# Nanobody variants against the repressor YtrA

Target, the HTH-type transcriptional repressor YtrA from Planctomycetia: MFVQVNTANGVPVYDQIARQVAFAVADGVLATGDLVPSVRELAKEIAVNPNTVARAYRELQTQGVVESSPGIGLVVCSGARRACQTQRRTLLRDRVRAMLRETLDAGLSPDEARTLVQAELDRLAPTSR

Starting nanobody, numbered sequentially along the chain: QVQLVESGGGVVQPGRSLRLSCAASGFTSGFYVMGWYRQAPGKQRELVASILSFVYYTNYADSVKGRFTISRDNSKNTMYLQMNSLKPEDTAVYYCARRPPSSRYTGEGYDYWGQGTQVTVSS

Here is the predicted structure of the unmutated complex.
Amino acid sequence: MFVQVNTANGVPVYDQIARQVAFAVADGVLATGDLVPSVRELAKEIAVNPNTVARAYRELQTQGVVESSPGIGLVVCSGARRACQTQRRTLLRDRVRAMLRETLDAGLSPDEARTLVQAELDRLAPTSR
Amino acid sequence: QVQLVESGGGVVQPGRSLRLSCAASGFTSGFYVMGWYRQAPGKQRELVASILSFVYYTNYADSVKGRFTISRDNSKNTMYLQMNSLKPEDTAVYYCARRPPSSRYTGEGYDYWGQGTQVTVSS
Repeated sequence: MFVQVNTANGVPVYDQIARQVAFAVADGVLATGDLVPSVRELAKEIAVNPNTVARAYRELQTQGVVESSPGIGLVVCSGARRACQTQRRTLLRDRVRAMLRETLDAGLSPDEARTLVQAELDRLAPTSR
Repeated sequence: QVQLVESGGGVVQPGRSLRLSCAASGFTSGFYVMGWYRQAPGKQRELVASILSFVYYTNYADSVKGRFTISRDNSKNTMYLQMNSLKPEDTAVYYCARRPPSSRYTGEGYDYWGQGTQVTVSS
């Protein structure tokens, strides 16, 4: 789950919105056939420019997450949940890889990097013993 | 059957923390807003925090900003309110609530409410 939409983090706001909608589909918060809120409705709820929401929705259409249903609006596509789960896994994998690349470029050996990652995992998700 | 069930209330000393949970069941998927409200003795019910269903966008009452954090765990269909640095004025019954966004434009309040959980902050 992404934290709040953030204009200062270097990720375009429309991309943040698109990712969060895709994550909601991956989690089952939005299911196949669910109506996505109108551009104006979502823009009002999150206090962003409607054009930004429209661009996020176009990206989601291009990715096959949502589709236009004549007379109804944008709805979640069949099979979108599995696709969105795969997209999230890939995004997280890429972020971990980028972090590890930065760590190795800073001069840590692979063994040192492994130890660092394990220590941080242990702090964040201690074993359930 | 649709239900919102709060838990996690209790009696604590000032400065301590509590975490409230709101388990939702029986609701269909979709776009909605969930919120925490509280009602202290002799006062009107007030919004504490709210969160949207499919975009992580949160709002807080000024009196709790920086101390309370609303969050969701979609795998458990549960919303949380982490309450840190609790003060005696936070003493209230806390209610979980859910609404669709469009109901706000018709003047209707939240469509579904939990039964409430008591939070008491006293020395």

Every structure and outcome described here is a computed prediction, not a laboratory measurement.

1. The F31->V + V55->L design is predicted to bind the target more strongly than the starting nanobody, and it becomes the parent for the next mutation. The start has no reliable placement on YtrA, so there are no old contacts to compare. Now V31, in CDR1, rests against target P37, while L55, in CDR2, meets the target's helical residues Q20, L42 and I46. Both nonpolar side chains suit these largely hydrophobic neighbours, but they arrive together, so neither gets the credit alone.

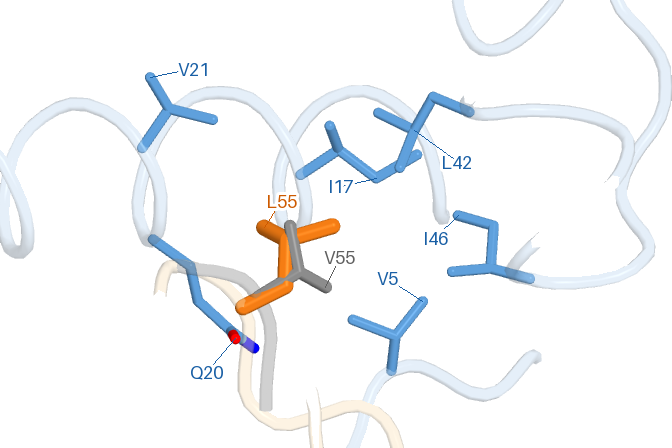
Binder mutation V55->L, with the old side chain in gray, the new one in orange, and target residues including Q20, L42 and I46 in blue. In every panel, a dashed line is a polar contact in that particular model; only those that persist from model to model count as bonds in the text.

2. S29->G is likely a large setback, so the parent stays. In the parent, S29 of CDR1 touches target A31 and hydrogen-bonds to target D34. With glycine there, the nanobody cannot be placed with confidence. Glycine removes a hydroxyl suited to an acidic partner and makes the backbone more flexible, and either effect could account for the loss.

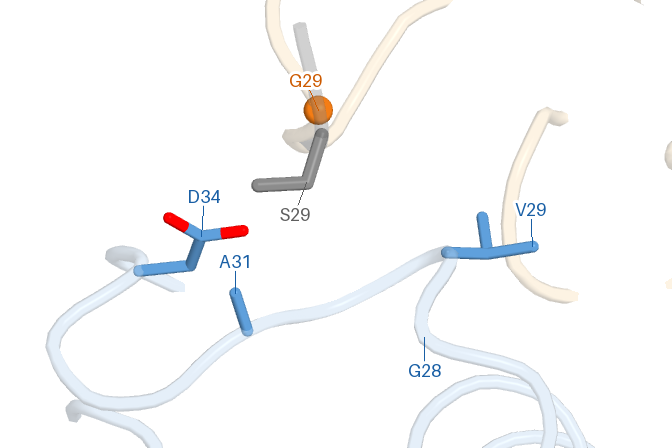
Binder mutation S29->G beside target G28, V29, A31 and D34.

3. With V31->F + S103->G, the prediction is much better binding, and this design becomes the parent. Where V31 reached only target P37, the restored phenylalanine lies against target L30, D34, L35, V36, P37 and V76, a loop patch that plausibly suits a broad ring. In CDR3, S103 touched target E41, whereas G103 has no steady partner. CDR2 adjusts too: L55 gains target V5 and loses L42, and F54 loses target V21 and P37. The ring is a tempting explanation, but its effect is not separated from that of the glycine.

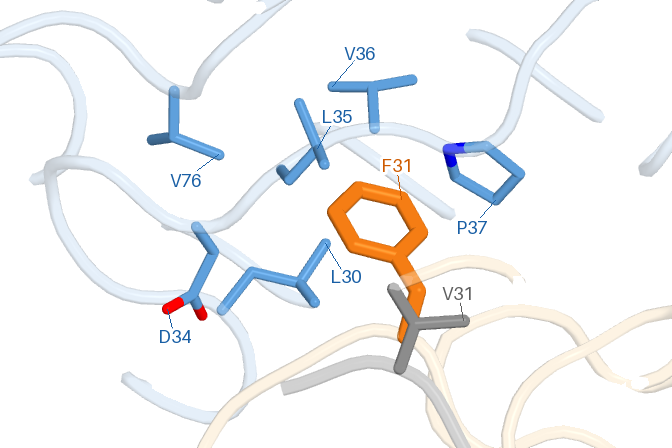
Binder mutation V31->F among target L30, D34, L35, V36, P37 and V76.

4. The T58->H + T106->V form is expected to grip the target far less tightly and is dropped. The parent's T58, in CDR2, hydrogen-bonds to target Q4, while its T106, in CDR3, makes no lasting contact. The mutant has no dependable binding geometry. A bulkier histidine may disturb the bond to Q4, though valine could also alter how CDR3 sits.

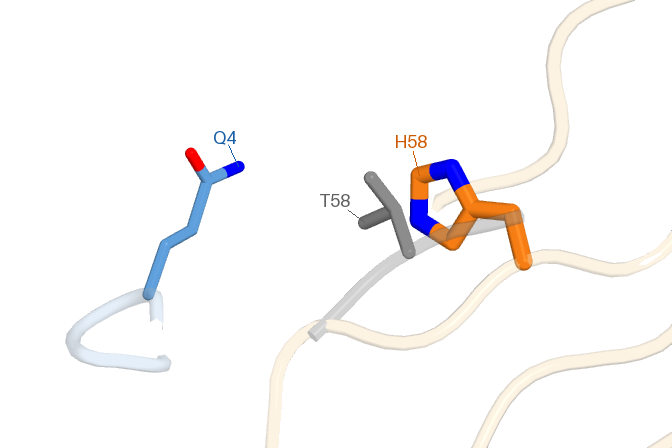
Binder mutation T58->H beside target Q4.

5. The Y56->R design is predicted to bind more strongly than the parent and replaces it. In CDR2, Y56 lay against target Q4, with a backbone-to-backbone hydrogen bond to target V5 and a backbone hydrogen bond to target Q20. R56 pairs its backbone with that of Q4 instead, keeps the bond to Q20, and also leans on that residue. Binder T58 gains a backbone hydrogen bond to Q4, while binder L55 loses contact with V5. A long, flexible side chain with a polar tip may let the loop settle better beside these glutamines.

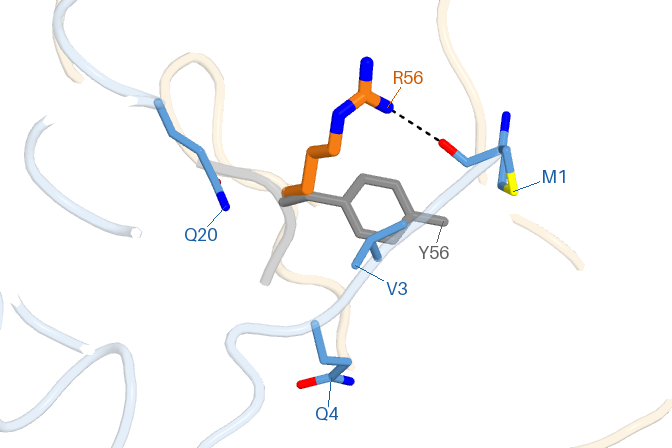
Binder mutation Y56->R with target M1, V3, Q4 and Q20.

6. R56->G is likely a major step backward, and arginine stays. The parent's R56 bonds to target Q4 and Q20, but no convincing complex emerges with glycine. Backbone hydrogen bonds might seem indifferent to the side chain, yet they depend on the loop holding its shape. Glycine probably loosens that shape, besides leaving no side chain to rest on Q20.

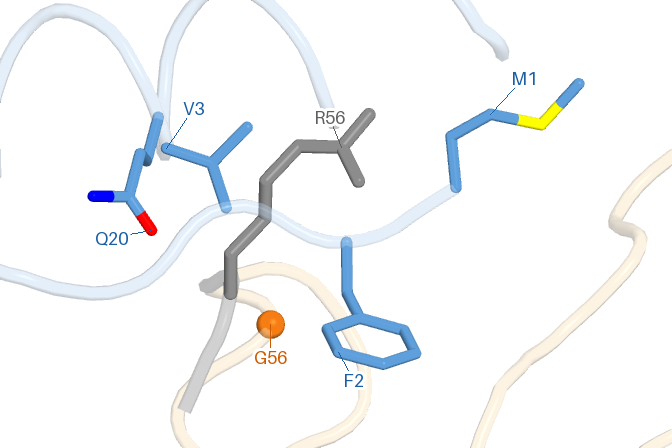
Binder mutation R56->G with target M1, F2, V3 and Q20.

7. For L55->M, the computed result is much worse binding, so leucine is kept. Binder L55 nestles against target I17, Q20 and I46, whereas the methionine design has no clear docking position. Both residues are hydrophobic, which suggests that this helical surface also selects for shape, preferring branched leucine to a longer, more flexible chain.

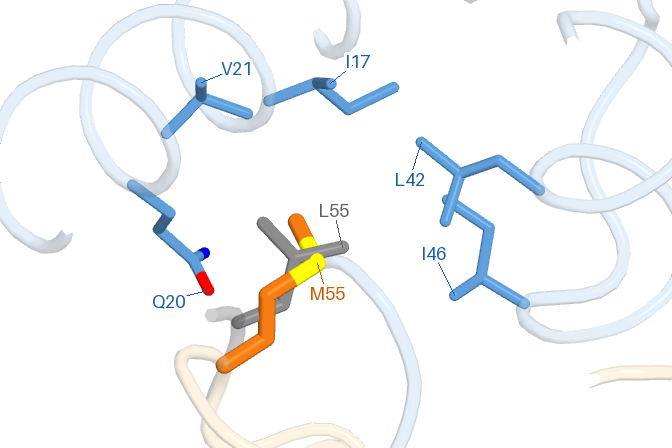
Binder mutation L55->M among target I17, Q20, V21, L42 and I46.

8. The P101->S + S102->K form is predicted to hold the target far less tightly and is set aside. In the parent's CDR3, P101 sits against target P37 and S102 makes a backbone hydrogen bond to target E45. The mutant's placement is too uncertain to show contacts. Lysine might look attractive near a glutamate, but its bulk, or the loss of proline's rigid ring, could reshape the loop.

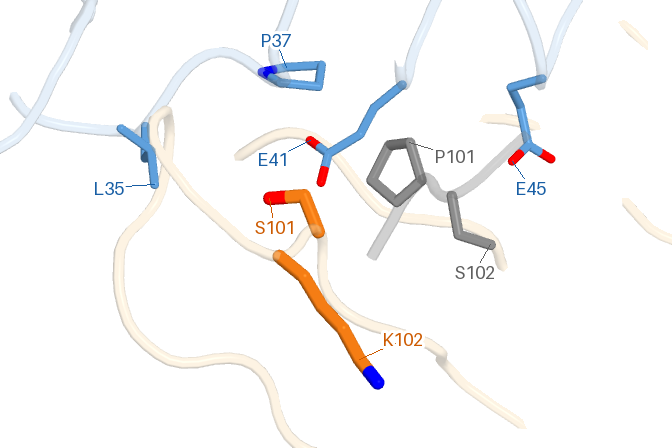
Binder mutations P101->S + S102->K, laid onto the parent's pose, with target L35, P37, E41 and E45.

9. The F54->Y + R99->N design is modelled as binding much less strongly than the parent, which stands. Binder F54 contacts target L30 and L42, and R99 in CDR3 forms a salt bridge with target E45. The mutant gives no trustworthy arrangement. Tyrosine would bring a hydroxyl to a greasy site, and asparagine cannot supply arginine's charge or reach. Either change could be responsible.

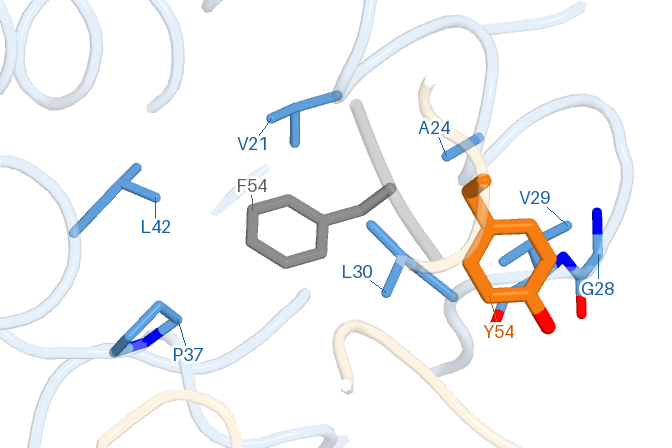
Binder mutation F54->Y, laid onto the parent's pose, with target residues including V21, L30, P37 and L42.

10. R56->N is likely a severe setback and is not carried forward. The parent's R56 engages target Q4 and Q20, while the asparagine design finds no settled position. Polarity alone seems insufficient here. Since tyrosine and arginine both support a defined complex, and glycine and asparagine do not, a large side chain may be what this position needs.

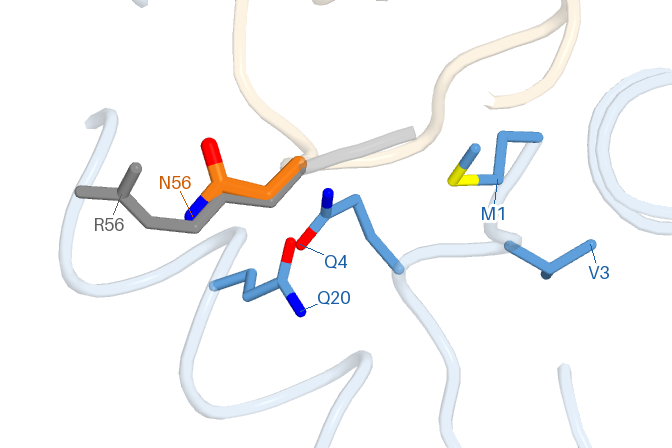
Binder mutation R56->N with target M1, V3, Q4 and Q20.

11. With L52->V + P101->K, binding is expected to be far worse, and the parent is unchanged. Its L52, in CDR2, rests on target E45, and its P101 on target P37. Neither contact can be followed in the mutant, whose orientation is uncertain. Valine may be too short to reach the glutamate, while lysine replaces a compact nonpolar ring with a flexible, charged chain.

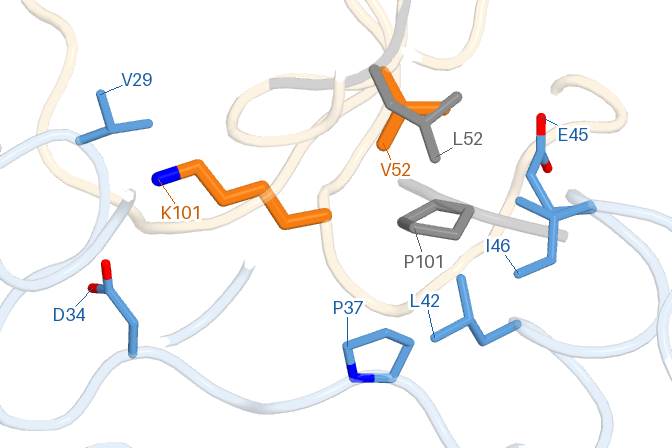
Binder mutations L52->V + P101->K, laid onto the parent's pose, with target residues including P37, L42, E45 and I46.

12. The P101->L + G103->S form has a much looser predicted grip and is discarded. In the parent, P101 meets target P37 and G103 only grazes target E41 and K44. The mutant is not reliably docked. Leucine keeps position 101 nonpolar but lacks proline's backbone constraint, and serine restricts turns that glycine allows, so a change in CDR3 shape is a reasonable guess.

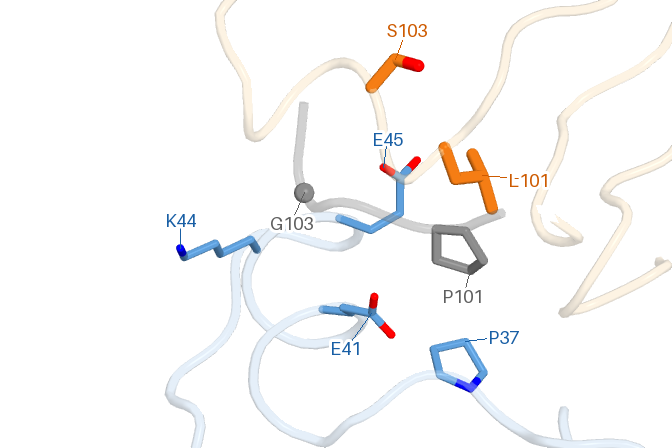
Binder mutations P101->L + G103->S with target P37, E41, K44 and E45.

13. The F31->V + Y57->W design is predicted to bind far less strongly than the parent, so neither mutation is kept. Binder F31 covers the target patch around L30, V36 and V76, and Y57 in CDR2 touches target Q4 and I46. The mutant yields no well-defined complex. Valine would cover less of the patch, and tryptophan may crowd its site. Design 1 docks with V31, so valine in itself does not always prevent a defined complex.

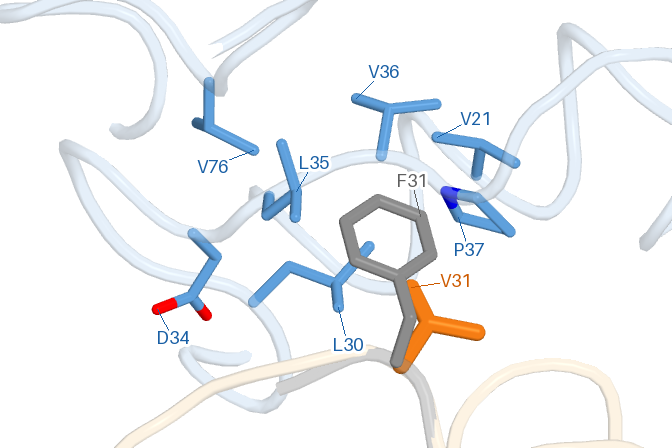
Binder mutation F31->V, laid onto the parent's pose, with target residues including L30, V36, P37 and V76.

14. Y57->F is likely a large loss, and tyrosine remains. The parent's Y57 lies against target Q4 and I46, yet removing just its hydroxyl leaves the binding mode unresolved. No hydrogen bond to the target is seen for that hydroxyl, so the contacts do not explain this result.

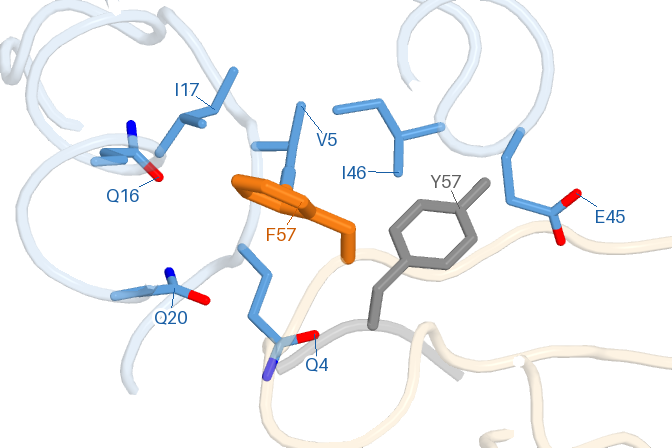
Binder mutation Y57->F with target residues including Q4, Q20, E45 and I46.

15. For L55->K + S102->I, the prediction is much poorer binding, and the parent is retained. Its L55 sits among target I17, Q20 and I46, and its S102 has a backbone hydrogen bond to target E45. The mutant lacks a credible fit. Burying lysine's charge beside isoleucines would probably be costly, while the branched I102 could distort the CDR3 backbone.

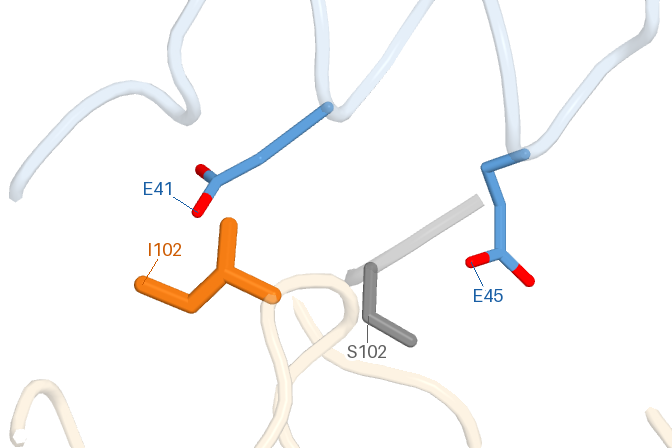
Binder mutation S102->I, laid onto the parent's pose, with target E41 and E45.

16. The V33->R + Y105->N form is expected to grip far less tightly and is not adopted. In the parent, V33 of CDR1 touches target E45, while Y105 of CDR3 has no consistent target contact. Where the mutant sits is unclear. Arginine could in principle pair with E45, but binder L52, R99 and S102 already surround it, so room may be lacking. Alternatively, Y105 may help support its own loop.

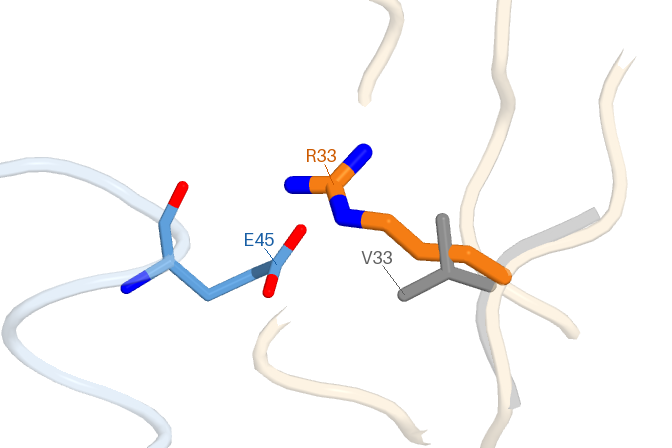
Binder mutation V33->R, laid onto the parent's pose, beside target E45.

17. The S53->F + R56->N design is computed to bind much less strongly than the parent and is dropped. In the parent's CDR2, S53 only brushes target V29, while R56 bonds to target Q4 and Q20. No firm placement emerges for the mutant. R56->N alone causes a large predicted loss in design 10, so all we learn about F53 is that it does not rescue that loss.

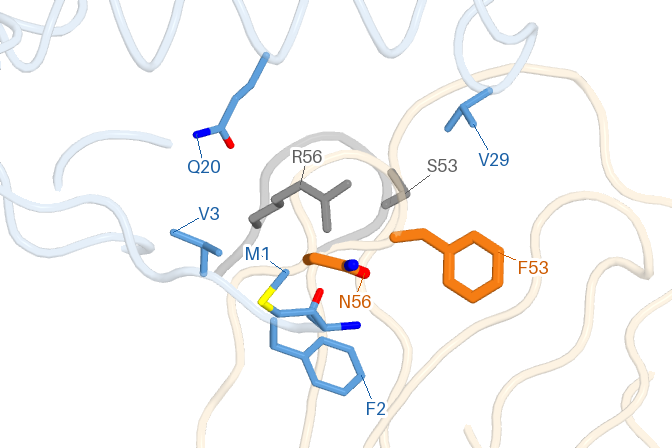
Binder mutations S53->F + R56->N, laid onto the parent's pose, with target residues including V3, Q20 and V29.

The best design overall is design 5, which differs from the start by V55->L + Y56->R + S103->G. It is predicted to bind far better than the start, although confidence in its modelled interface is only moderate.

Its sequence: QVQLVESGGGVVQPGRSLRLSCAASGFTSGFYVMGWYRQAPGKQRELVASILSFLRYTNYADSVKGRFTISRDNSKNTMYLQMNSLKPEDTAVYYCARRPPSGRYTGEGYDYWGQGTQVTVSS

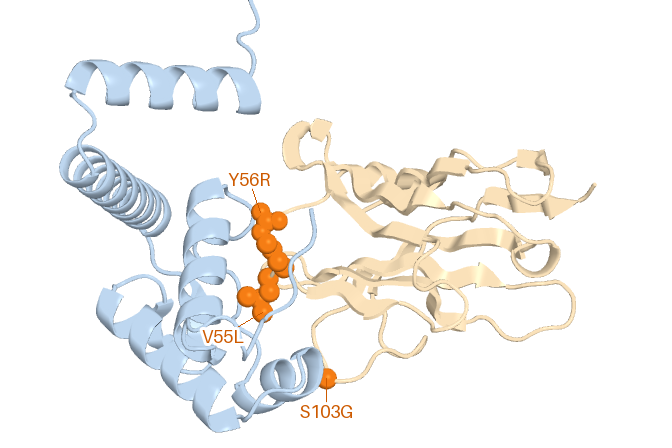
The whole final complex, with the target in pale blue, the binder in pale orange, and the side chains that differ from the start as orange spheres.

The predictions favor a binder that covers two largely hydrophobic areas of YtrA with closely fitting side chains. The target's loop patch of L30, D34 to P37, and V76 takes an aromatic ring, binder F31. The helical surface at target I17, Q20 and I46 takes binder L55, where even methionine fares badly. Binder F54 links the two areas by touching target L30 and L42.

Around this core, they favor specific polar residues. Binder S29 offers a small hydrogen-bonding side chain to target D34. Position 56 does best with a long arginine beside target Q4 and Q20, and position 57 prefers tyrosine to phenylalanine for reasons that remain unclear. Single mutations support these choices and that of L55.

Other preferences, like those for F31 and F54, rest on contacts and paired mutations, so they are less certain. Binder T58 hydrogen-bonds to target Q4. Target E45 receives a positive charge from binder R99, nonpolar contact from V33 and L52, and a backbone hydrogen bond from S102. In CDR3, a rigid P101 meets target P37, with a small G103 close by.

The predictions argue against glycine at binder position 29 or 56, a short side chain at 56, and assuming that a conservative swap at 55 or 57 is harmless. More tentatively, they discourage replacing P101, putting polar groups into the hydrophobic contacts, or adding positive charges simply because target E45 is near.